Side-chain changes in a minibinder against an actinomycete EthD family reductase

The surface covered by the binder in this study lay on an EthD family reductase from Actinomycetes. It comprised an alanine-rich helix, a β-strand bearing leucine and phenylalanine side chains, and the intervening loop, rich in proline and threonine. All structures and outcomes described here were predicted by computation, and none was measured experimentally.

Target sequence: MSTAMFLAWSSPAGPEAEDEFNDWYVNTHVPQVREAVPAVTAVRRYAVLGAGEESGPRRYLCCYELSDADAASAAQALAAAFDNGRFDMSPAMDTTTAPPDLQFLVPVD

Starting sequence of the 82-residue minibinder: DDEIVNGARIDSELTQDPDDPHLYTFVGYARRIRPDGTLGPPEIRFSATFIAESDAELERYRTALRSISRAIIKFKIRLLAQ

Co-folded model of the target and the binder:
Amino acid sequence: MSTAMFLAWSSPAGPEAEDEFNDWYVNTHVPQVREAVPAVTAVRRYAVLGAGEESGPRRYLCCYELSDADAASAAQALAAAFDNGRFDMSPAMDTTTAPPDLQFLVPVD
Amino acid sequence: DDEIVNGARIDSELTQDPDDPHLYTFVGYARRIRPDGTLGPPEIRFSATFIAESDAELERYRTALRSISRAIIKFKIRLLAQ
Repeated sequence: MSTAMFLAWSSPAGPEAEDEFNDWYVNTHVPQVREAVPAVTAVRRYAVLGAGEESGPRRYLCCYELSDADAASAAQALAAAFDNGRFDMSPAMDTTTAPPDLQFLVPVD
Repeated sequence: DDEIVNGARIDSELTQDPDDPHLYTFVGYARRIRPDGTLGPPEIRFSATFIAESDAELERYRTALRSISRAIIKFKIRLLAQ
């Protein structure tokens, strides 16, 4: 039974920060998101094909699948976690040139 | 909207896609408050796209995204201040 998910797009601050960015994302950020949003049942990370080589900044996608059908509840839990300082953010993530973006998806069936 | 952090006002906008009536874009941004009290140009700190198929769903997402956007923009402002 698959329900909602949210997608987090992000980029490292530059090529020199990419290893630190990926290490922080996997070992610190994802675990903190899962603790803050217990509805998350699966997490998968992808590198965007063709991004970052000769055509611009590297781009990554983190997919969070939810056990609960209500994506708005997950968004509210994320907001509370940010407000309560539950995430250790990293300077290795780009917040200016290619800042992070979120998408919230609901099932169509 | 009305929150001031390190001399910047945090605001947001919601836009419906002209080609897909169920597709929306939320943008949160901060504007520096100049010494004379006027607002500087908007700076984009957060955006999200989503689909809402009812007014109730739209309002739930709008409320949640406003909360997330304000939190992220405040965090970004504090990071830049360091």

Each mutant was made from, and compared with, the best design so far, termed the parent sequence. The starting design could not be placed reliably on the target, so its residues had no assignable contacts.

1. The first mutant carried Glu57Ala, which removed an acidic side chain near the start of the binder's helix. Under this change, the predicted affinity hardly moved, and the parent sequence was kept. The binding mode remained uncertain, with no sign that this charge mattered.

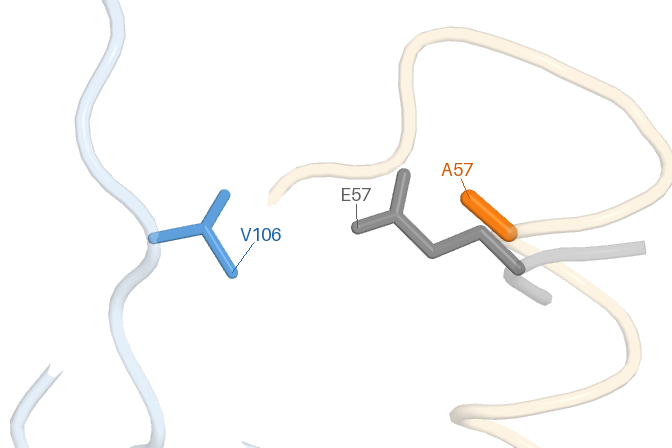
Glu57Ala near target Val106, with the old side chain in gray, the new one in orange and target residues in blue. Only one of the repeated predictions is pictured each time, with dashes for its possible hydrogen bonds; some don't hold up in repeat predictions, and the text doesn't count them.

2. Ile72Val shortened a hydrophobic side chain further along the binder's helix. The change was predicted to be neutral for binding and was not retained. No reliable placement emerged, although valine plausibly preserved the branched, nonpolar character of the position.

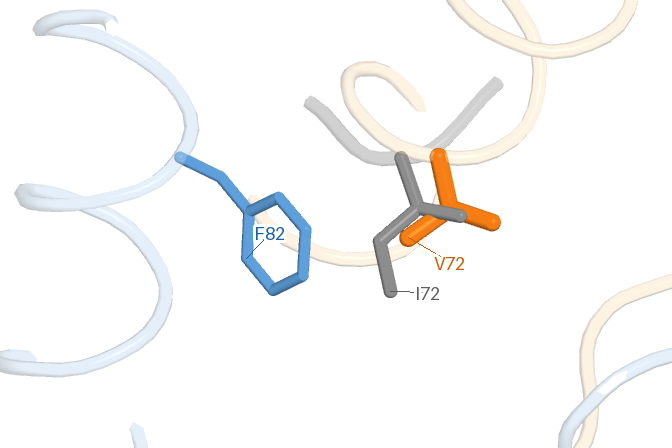
Ile72Val beside target Phe82.

3. Ala64Lys replaced a methyl group on the binder's helix with a long, positively charged side chain. Afterwards, the binder was expected to hold the target more loosely than the parent sequence did. Without a dependable model of the complex, effects of size and charge could not be separated.

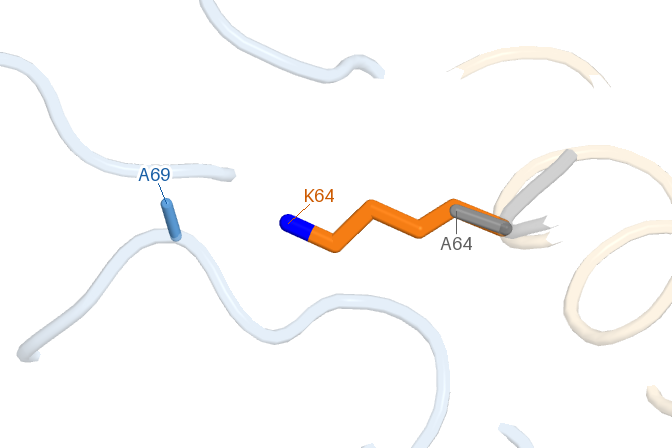
Ala64Lys near target Ala69, with the two binders superposed.

4. Ala64Gln put a polar but uncharged side chain at the same position. The predicted affinity moved downward, and the placement was again uncertain. Since glutamine and lysine both fared worse than alanine, bulk or polarity seemed a likelier cause than charge alone.

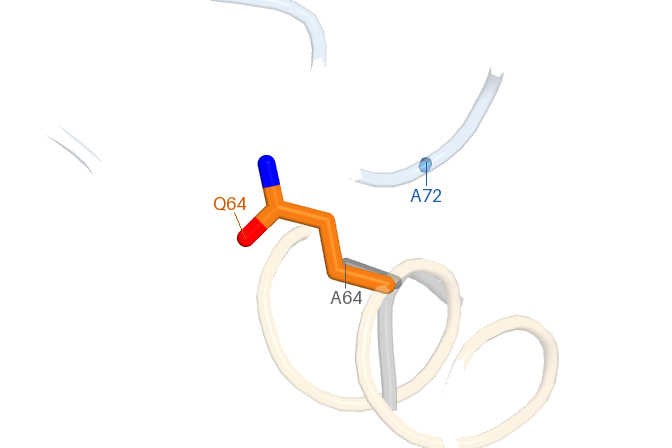
Ala64Gln near target Ala72, with the two binders superposed.

5. Ser47Lys introduced a positive charge into the binder's third strand. The computed verdict was neutral for binding, and serine stayed. The mutant had no well-defined interface from which to draw an explanation.

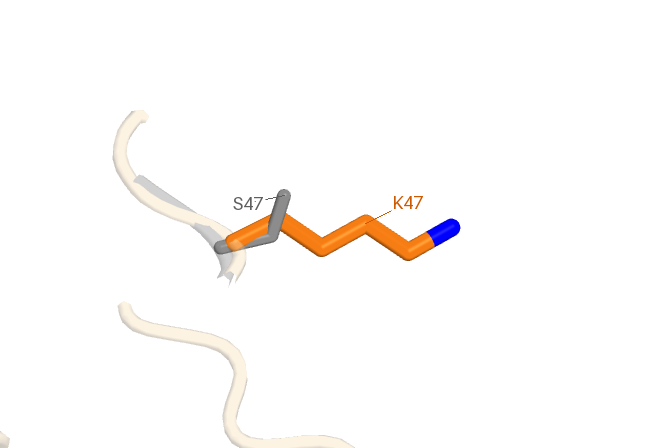
Ser47Lys in superposed binders, with no target residue close enough to be drawn.

6. Ser47Asp placed the opposite charge at that site. The binder was predicted to hold on about as tightly as the parent sequence, which was kept. Neither charge produced a settled binding mode, suggesting that this side chain was not the limiting feature.

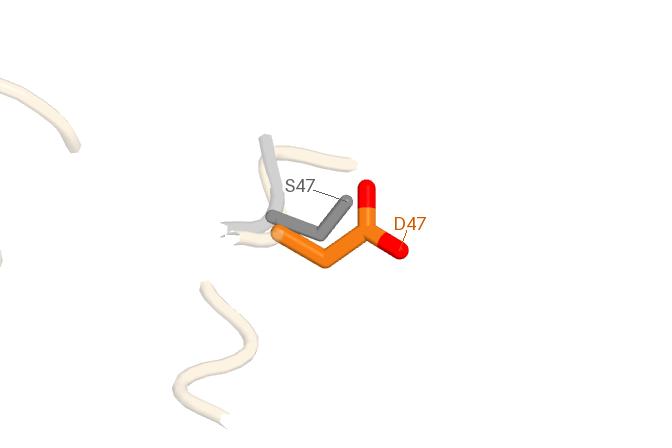
Ser47Asp in superposed binders, with no target residue near enough to show.

7. Ile72Glu exchanged a nonpolar residue of the binder's helix for an acidic one. Under this change, the modelled affinity fell. Contacts still could not be assigned, but the earlier tolerance of valine suggested a preference for hydrophobic side chains here.

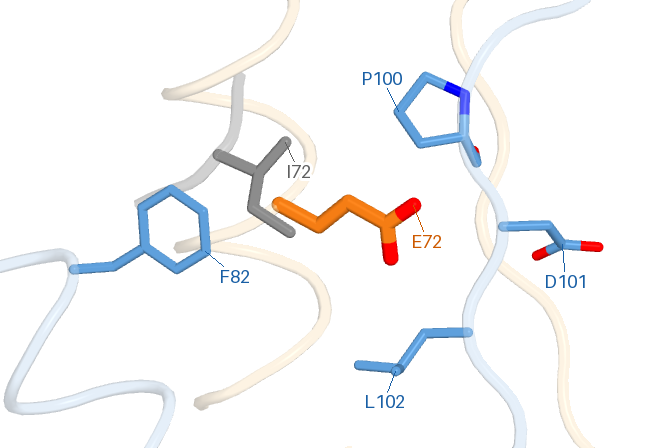
Ile72Glu with target Phe82, Pro100, Asp101 and Leu102.

8. Leu65Gln substituted an amide of similar size for a leucine in the binder's helix. The change was computed to be destabilizing for binding, so the starting design remained the parent sequence. Loss of nonpolar surface was a possible cause, although the complex was too uncertain to confirm it.

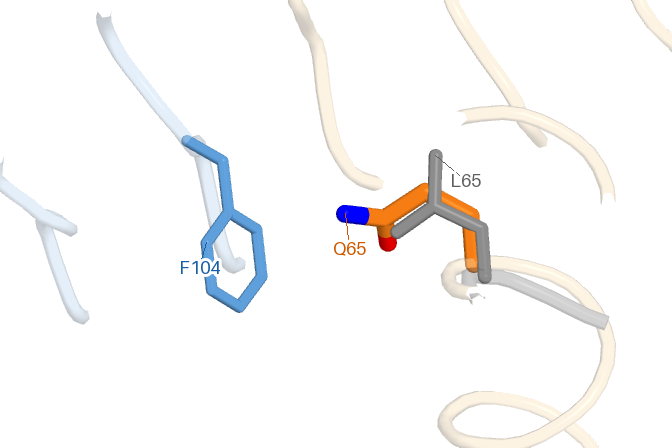
Leu65Gln beside target Phe104.

9. Lys76Tyr replaced a flexible, charged residue late in the binder's helix with an aromatic one. After this change, the binder was predicted to hold the target far more tightly, and the mutant became the parent sequence. The complex now had a defined arrangement, in which Tyr76 hydrogen-bonded to the backbone of target Ser90 and lay against Ser90, Met93 and Thr95. This target loop appeared to suit an uncharged, hydroxyl-bearing residue, though removal of the lysine may have mattered as much as addition of the ring.

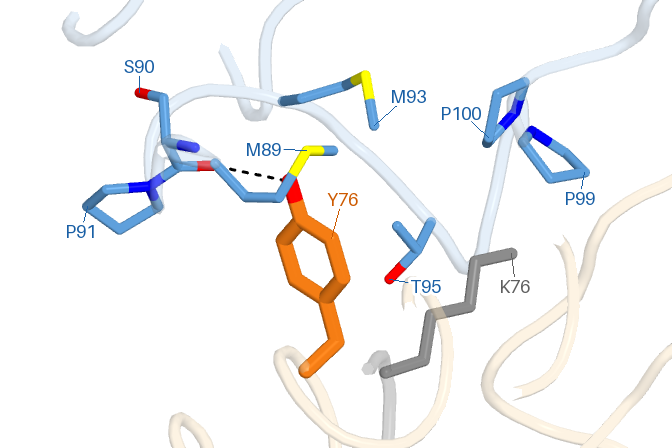
Lys76Tyr among target loop residues including Ser90, Met93 and Thr95.

10. Phe46Tyr added a hydroxyl to a ring in the binder's third strand that rested on target Leu102. The predicted affinity dropped sharply. Tyr46 still touched Leu102, but the binder shifted: its Ala64 met target Ala72, its Ile68 met target Ala75 and Leu102, and its Arg45 lost contact with target Pro99 and hydrogen bonds to Thr95 and Thr96. A polar group was probably difficult to accommodate in this nonpolar region without rearrangement.

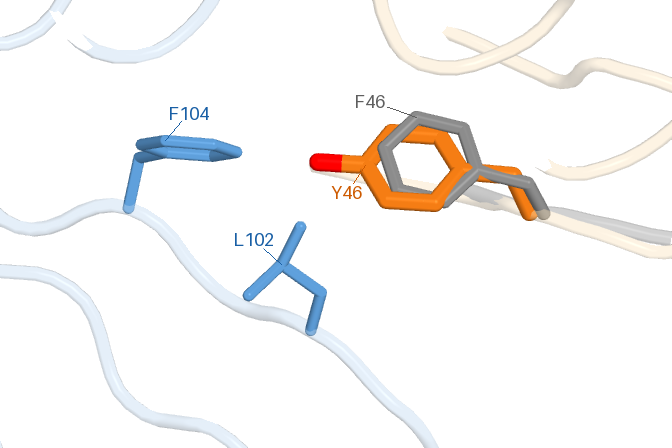
Phe46Tyr with target Leu102 and Phe104, with the two binders superposed.

11. Tyr61Lys altered a binder helix residue that contacted target Ala71, Ala72, Ala75 and Phe104 and hydrogen-bonded to the backbone of Ala72. The change was predicted to be strongly destabilizing for binding. The binder could no longer be placed with confidence. The ring had bridged the target's helix and strand, a largely nonpolar surface that a narrow, charged side chain was presumably unable to cover.

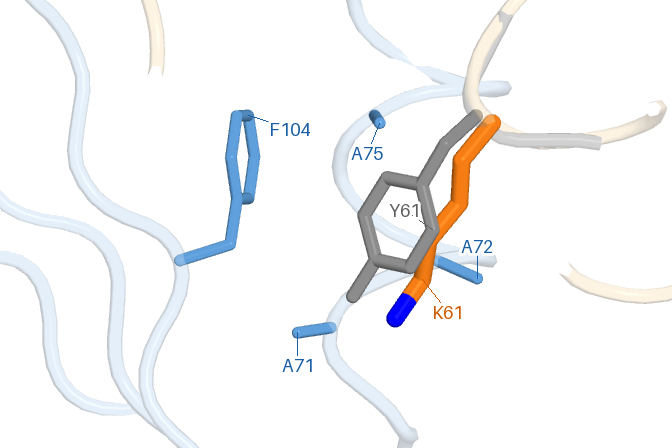
Tyr61Lys with target Ala71, Ala72, Ala75 and Phe104, with the two binders superposed.

12. Ser47Thr added a methyl group to a binder residue that paired through its backbone with target Pro100 and Leu102 and also hydrogen-bonded to Asp101. The mutant was expected to bind about as tightly as the parent sequence and was not carried forward. Threonine kept all of these interactions, as might be expected when the hydroxyl was conserved and the pairing relied on main-chain atoms.

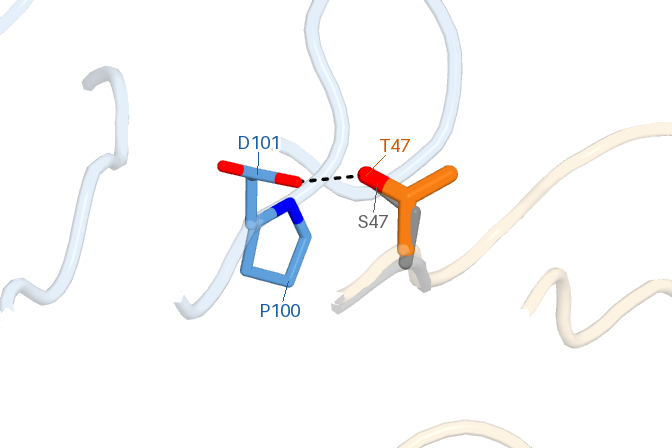
Ser47Thr beside target Pro100 and Asp101.

13. Ala48Val enlarged the next residue of the binder's strand, which sat against target Leu102. The computed affinity moved downward. Val48 reached both Leu102 and Phe104, but binder Ser47 lost its backbone bond to target Pro100, binder Arg45 its bond to target Thr96, and binder Leu65 its contact with target Phe104. The branched side chain seemed to gain local packing by crowding its neighbours out of position.

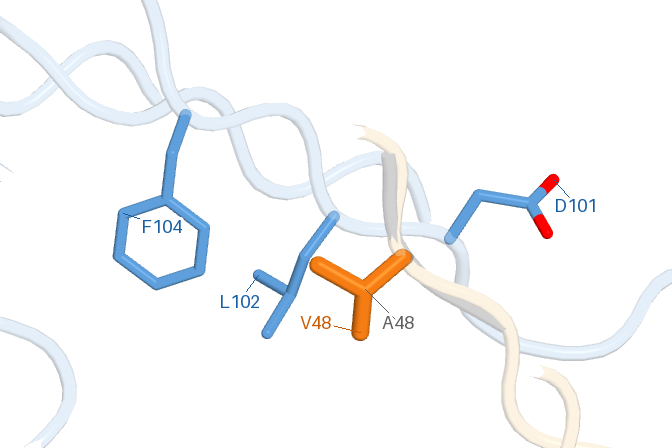
Ala48Val with target Asp101, Leu102 and Phe104.

14. Leu65Lys placed a charge where the binder's leucine leaned on target Phe104. The predicted effect on binding was severely destabilizing, and no reliable arrangement of the complex remained. Together with the earlier glutamine mutant, this suggested that the target's aromatic ring needed a hydrophobic partner at this position.

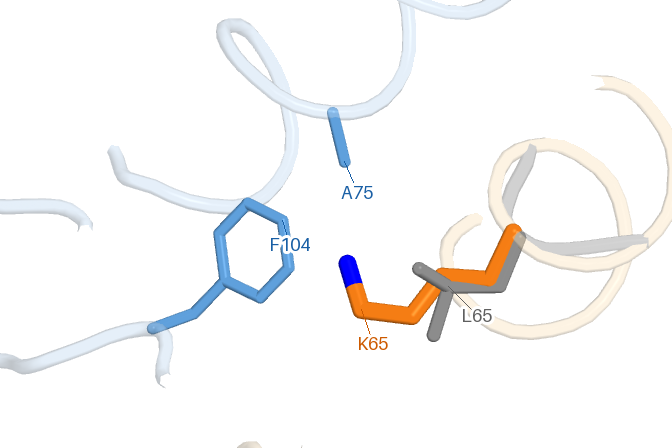
Leu65Lys with target Ala75 and Phe104, with the two binders superposed.

15. Arg45Leu changed a binder strand residue that paired with the backbone of target Thr95, hydrogen-bonded to the backbone of Thr96 and lay against Pro99. The mutant was modelled as holding the target far more loosely than the parent sequence did. Leu45 only grazed Thr95 and Pro99, and binder Arg60 lost its hydrogen bond and packing with target Gln76. Leucine probably lacked the reach and polarity that suited arginine to this loop.

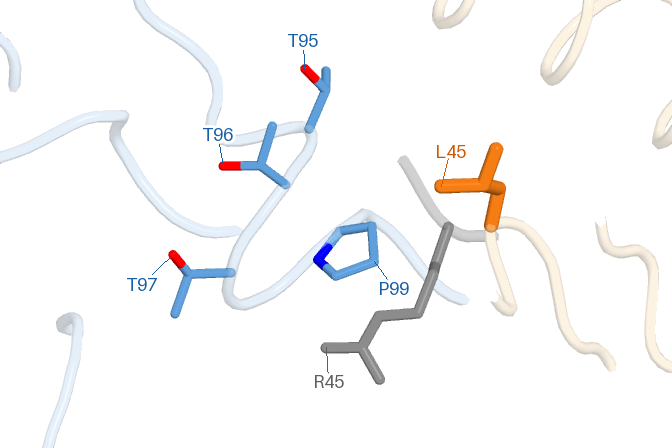
Arg45Leu with target Thr95, Thr96, Thr97 and Pro99.

16. Ser67Gly removed a small side chain of the binder's helix that touched target Ala79. The predicted affinity stayed about level, and the parent sequence was kept. Glycine made no persistent contact with the target, implying that the serine contact had contributed little.

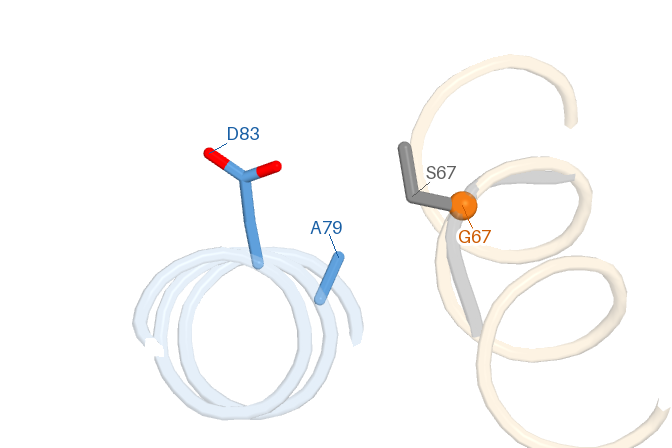
Ser67Gly near target Ala79 and Asp83.

17. Ala64Phe introduced a large ring where the binder's alanine fitted against target Ala75 and Gln76. The computed verdict was strongly destabilizing for binding, and the binder lost its defined placement. Charged, polar and aromatic replacements had now all fared worse than alanine, most likely because the two helices approached too closely to admit a large side chain.

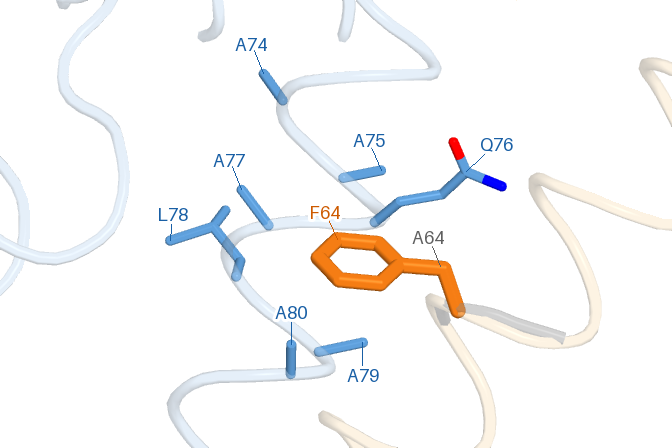
Ala64Phe along target residues Ala74 to Ala80, with the two binders superposed.

18. Tyr76Ser removed the binder ring that lay on target Ser90, Met93 and Thr95 and hydrogen-bonded to the Ser90 backbone. The mutant was predicted to hold on more tightly than the parent sequence and replaced it. Ser76 touched and hydrogen-bonded to target Thr95, while binder Phe75 gained contact with Thr95 and binder Ile72 with target Pro100. Binder Arg45 gave up its loop hydrogen bonds and its contact with target Pro99, resting instead on Thr96. The ring was thus dispensable, and a smaller uncharged side chain may have let the helix settle better against the loop.

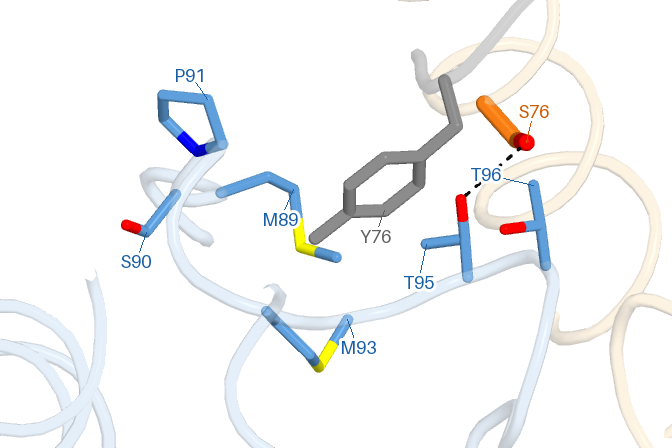
Tyr76Ser among target loop residues including Ser90, Met93, Thr95 and Thr96.

19. Leu79His put a more polar ring near the end of the binder's helix, where leucine contacted target Pro91. Under this change, the predicted affinity was essentially unmoved, and leucine was retained. His79 still met Pro91, and binder Ile51 gained a contact with target Val106 without evident benefit. The site seemed peripheral enough to accept either side chain.

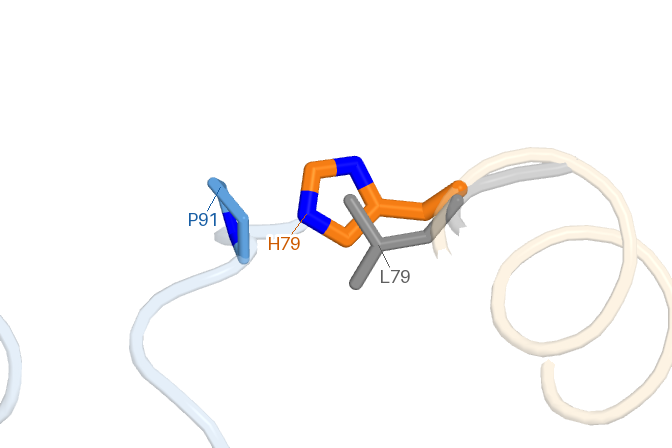
Leu79His beside target Pro91.

The best design overall was mutant 18, which differed from the start only by Lys76Ser, reached by way of tyrosine. It was predicted to bind far better than the starting design, through a confidently modelled interface.

Final sequence: DDEIVNGARIDSELTQDPDDPHLYTFVGYARRIRPDGTLGPPEIRFSATFIAESDAELERYRTALRSISRAIIKFSIRLLAQ

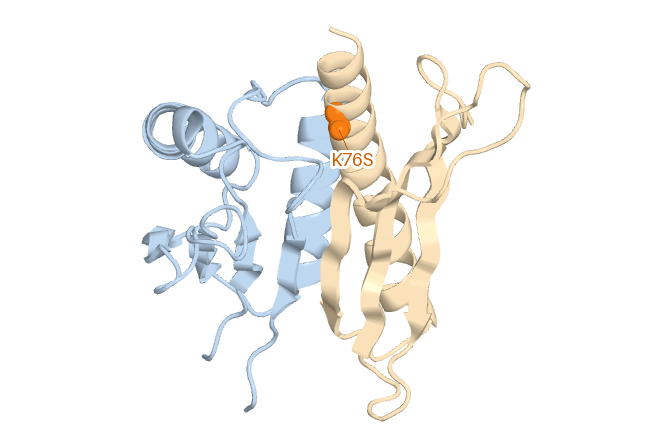
The final complex, with the target in pale blue, the binder in pale orange and the side chain changed by Lys76Ser as orange spheres.

Taken together, the predictions favored a binder that paired a strand with the target's strand and laid a helix across the adjacent surface. Binder Ser47 and Thr49 supplied the backbone pairing with target Pro100, Leu102 and Phe104, and position 47 accepted threonine equally well. Around target Leu102 and Phe104 lay binder Phe46, Ala48, Phe50, Tyr61 and Leu65. Here the preferred residues were a ring without a hydroxyl at 46, a small side chain at 48, tyrosine over lysine at 61 and a hydrophobic side chain at 65.

Along the target's helix, the predictions favored alanine at binder position 64 and a nonpolar residue at 72, which joined binder Ile68 and Ala71 around target Phe82. Binder Arg60 formed a salt bridge with target Asp70, although its contribution was never tested directly. At the target's loop, arginine was preferred to leucine at binder position 45, even though its particular hydrogen bonds proved expendable, and position 76 did best with a small, uncharged hydroxyl side chain. Binder positions 57, 67 and 79 tolerated the changes tried. The predictions argued against lysine at 61 or 76, leucine at 45, added bulk at 48 or 64, and added polarity or charge at 46, 65 or 72.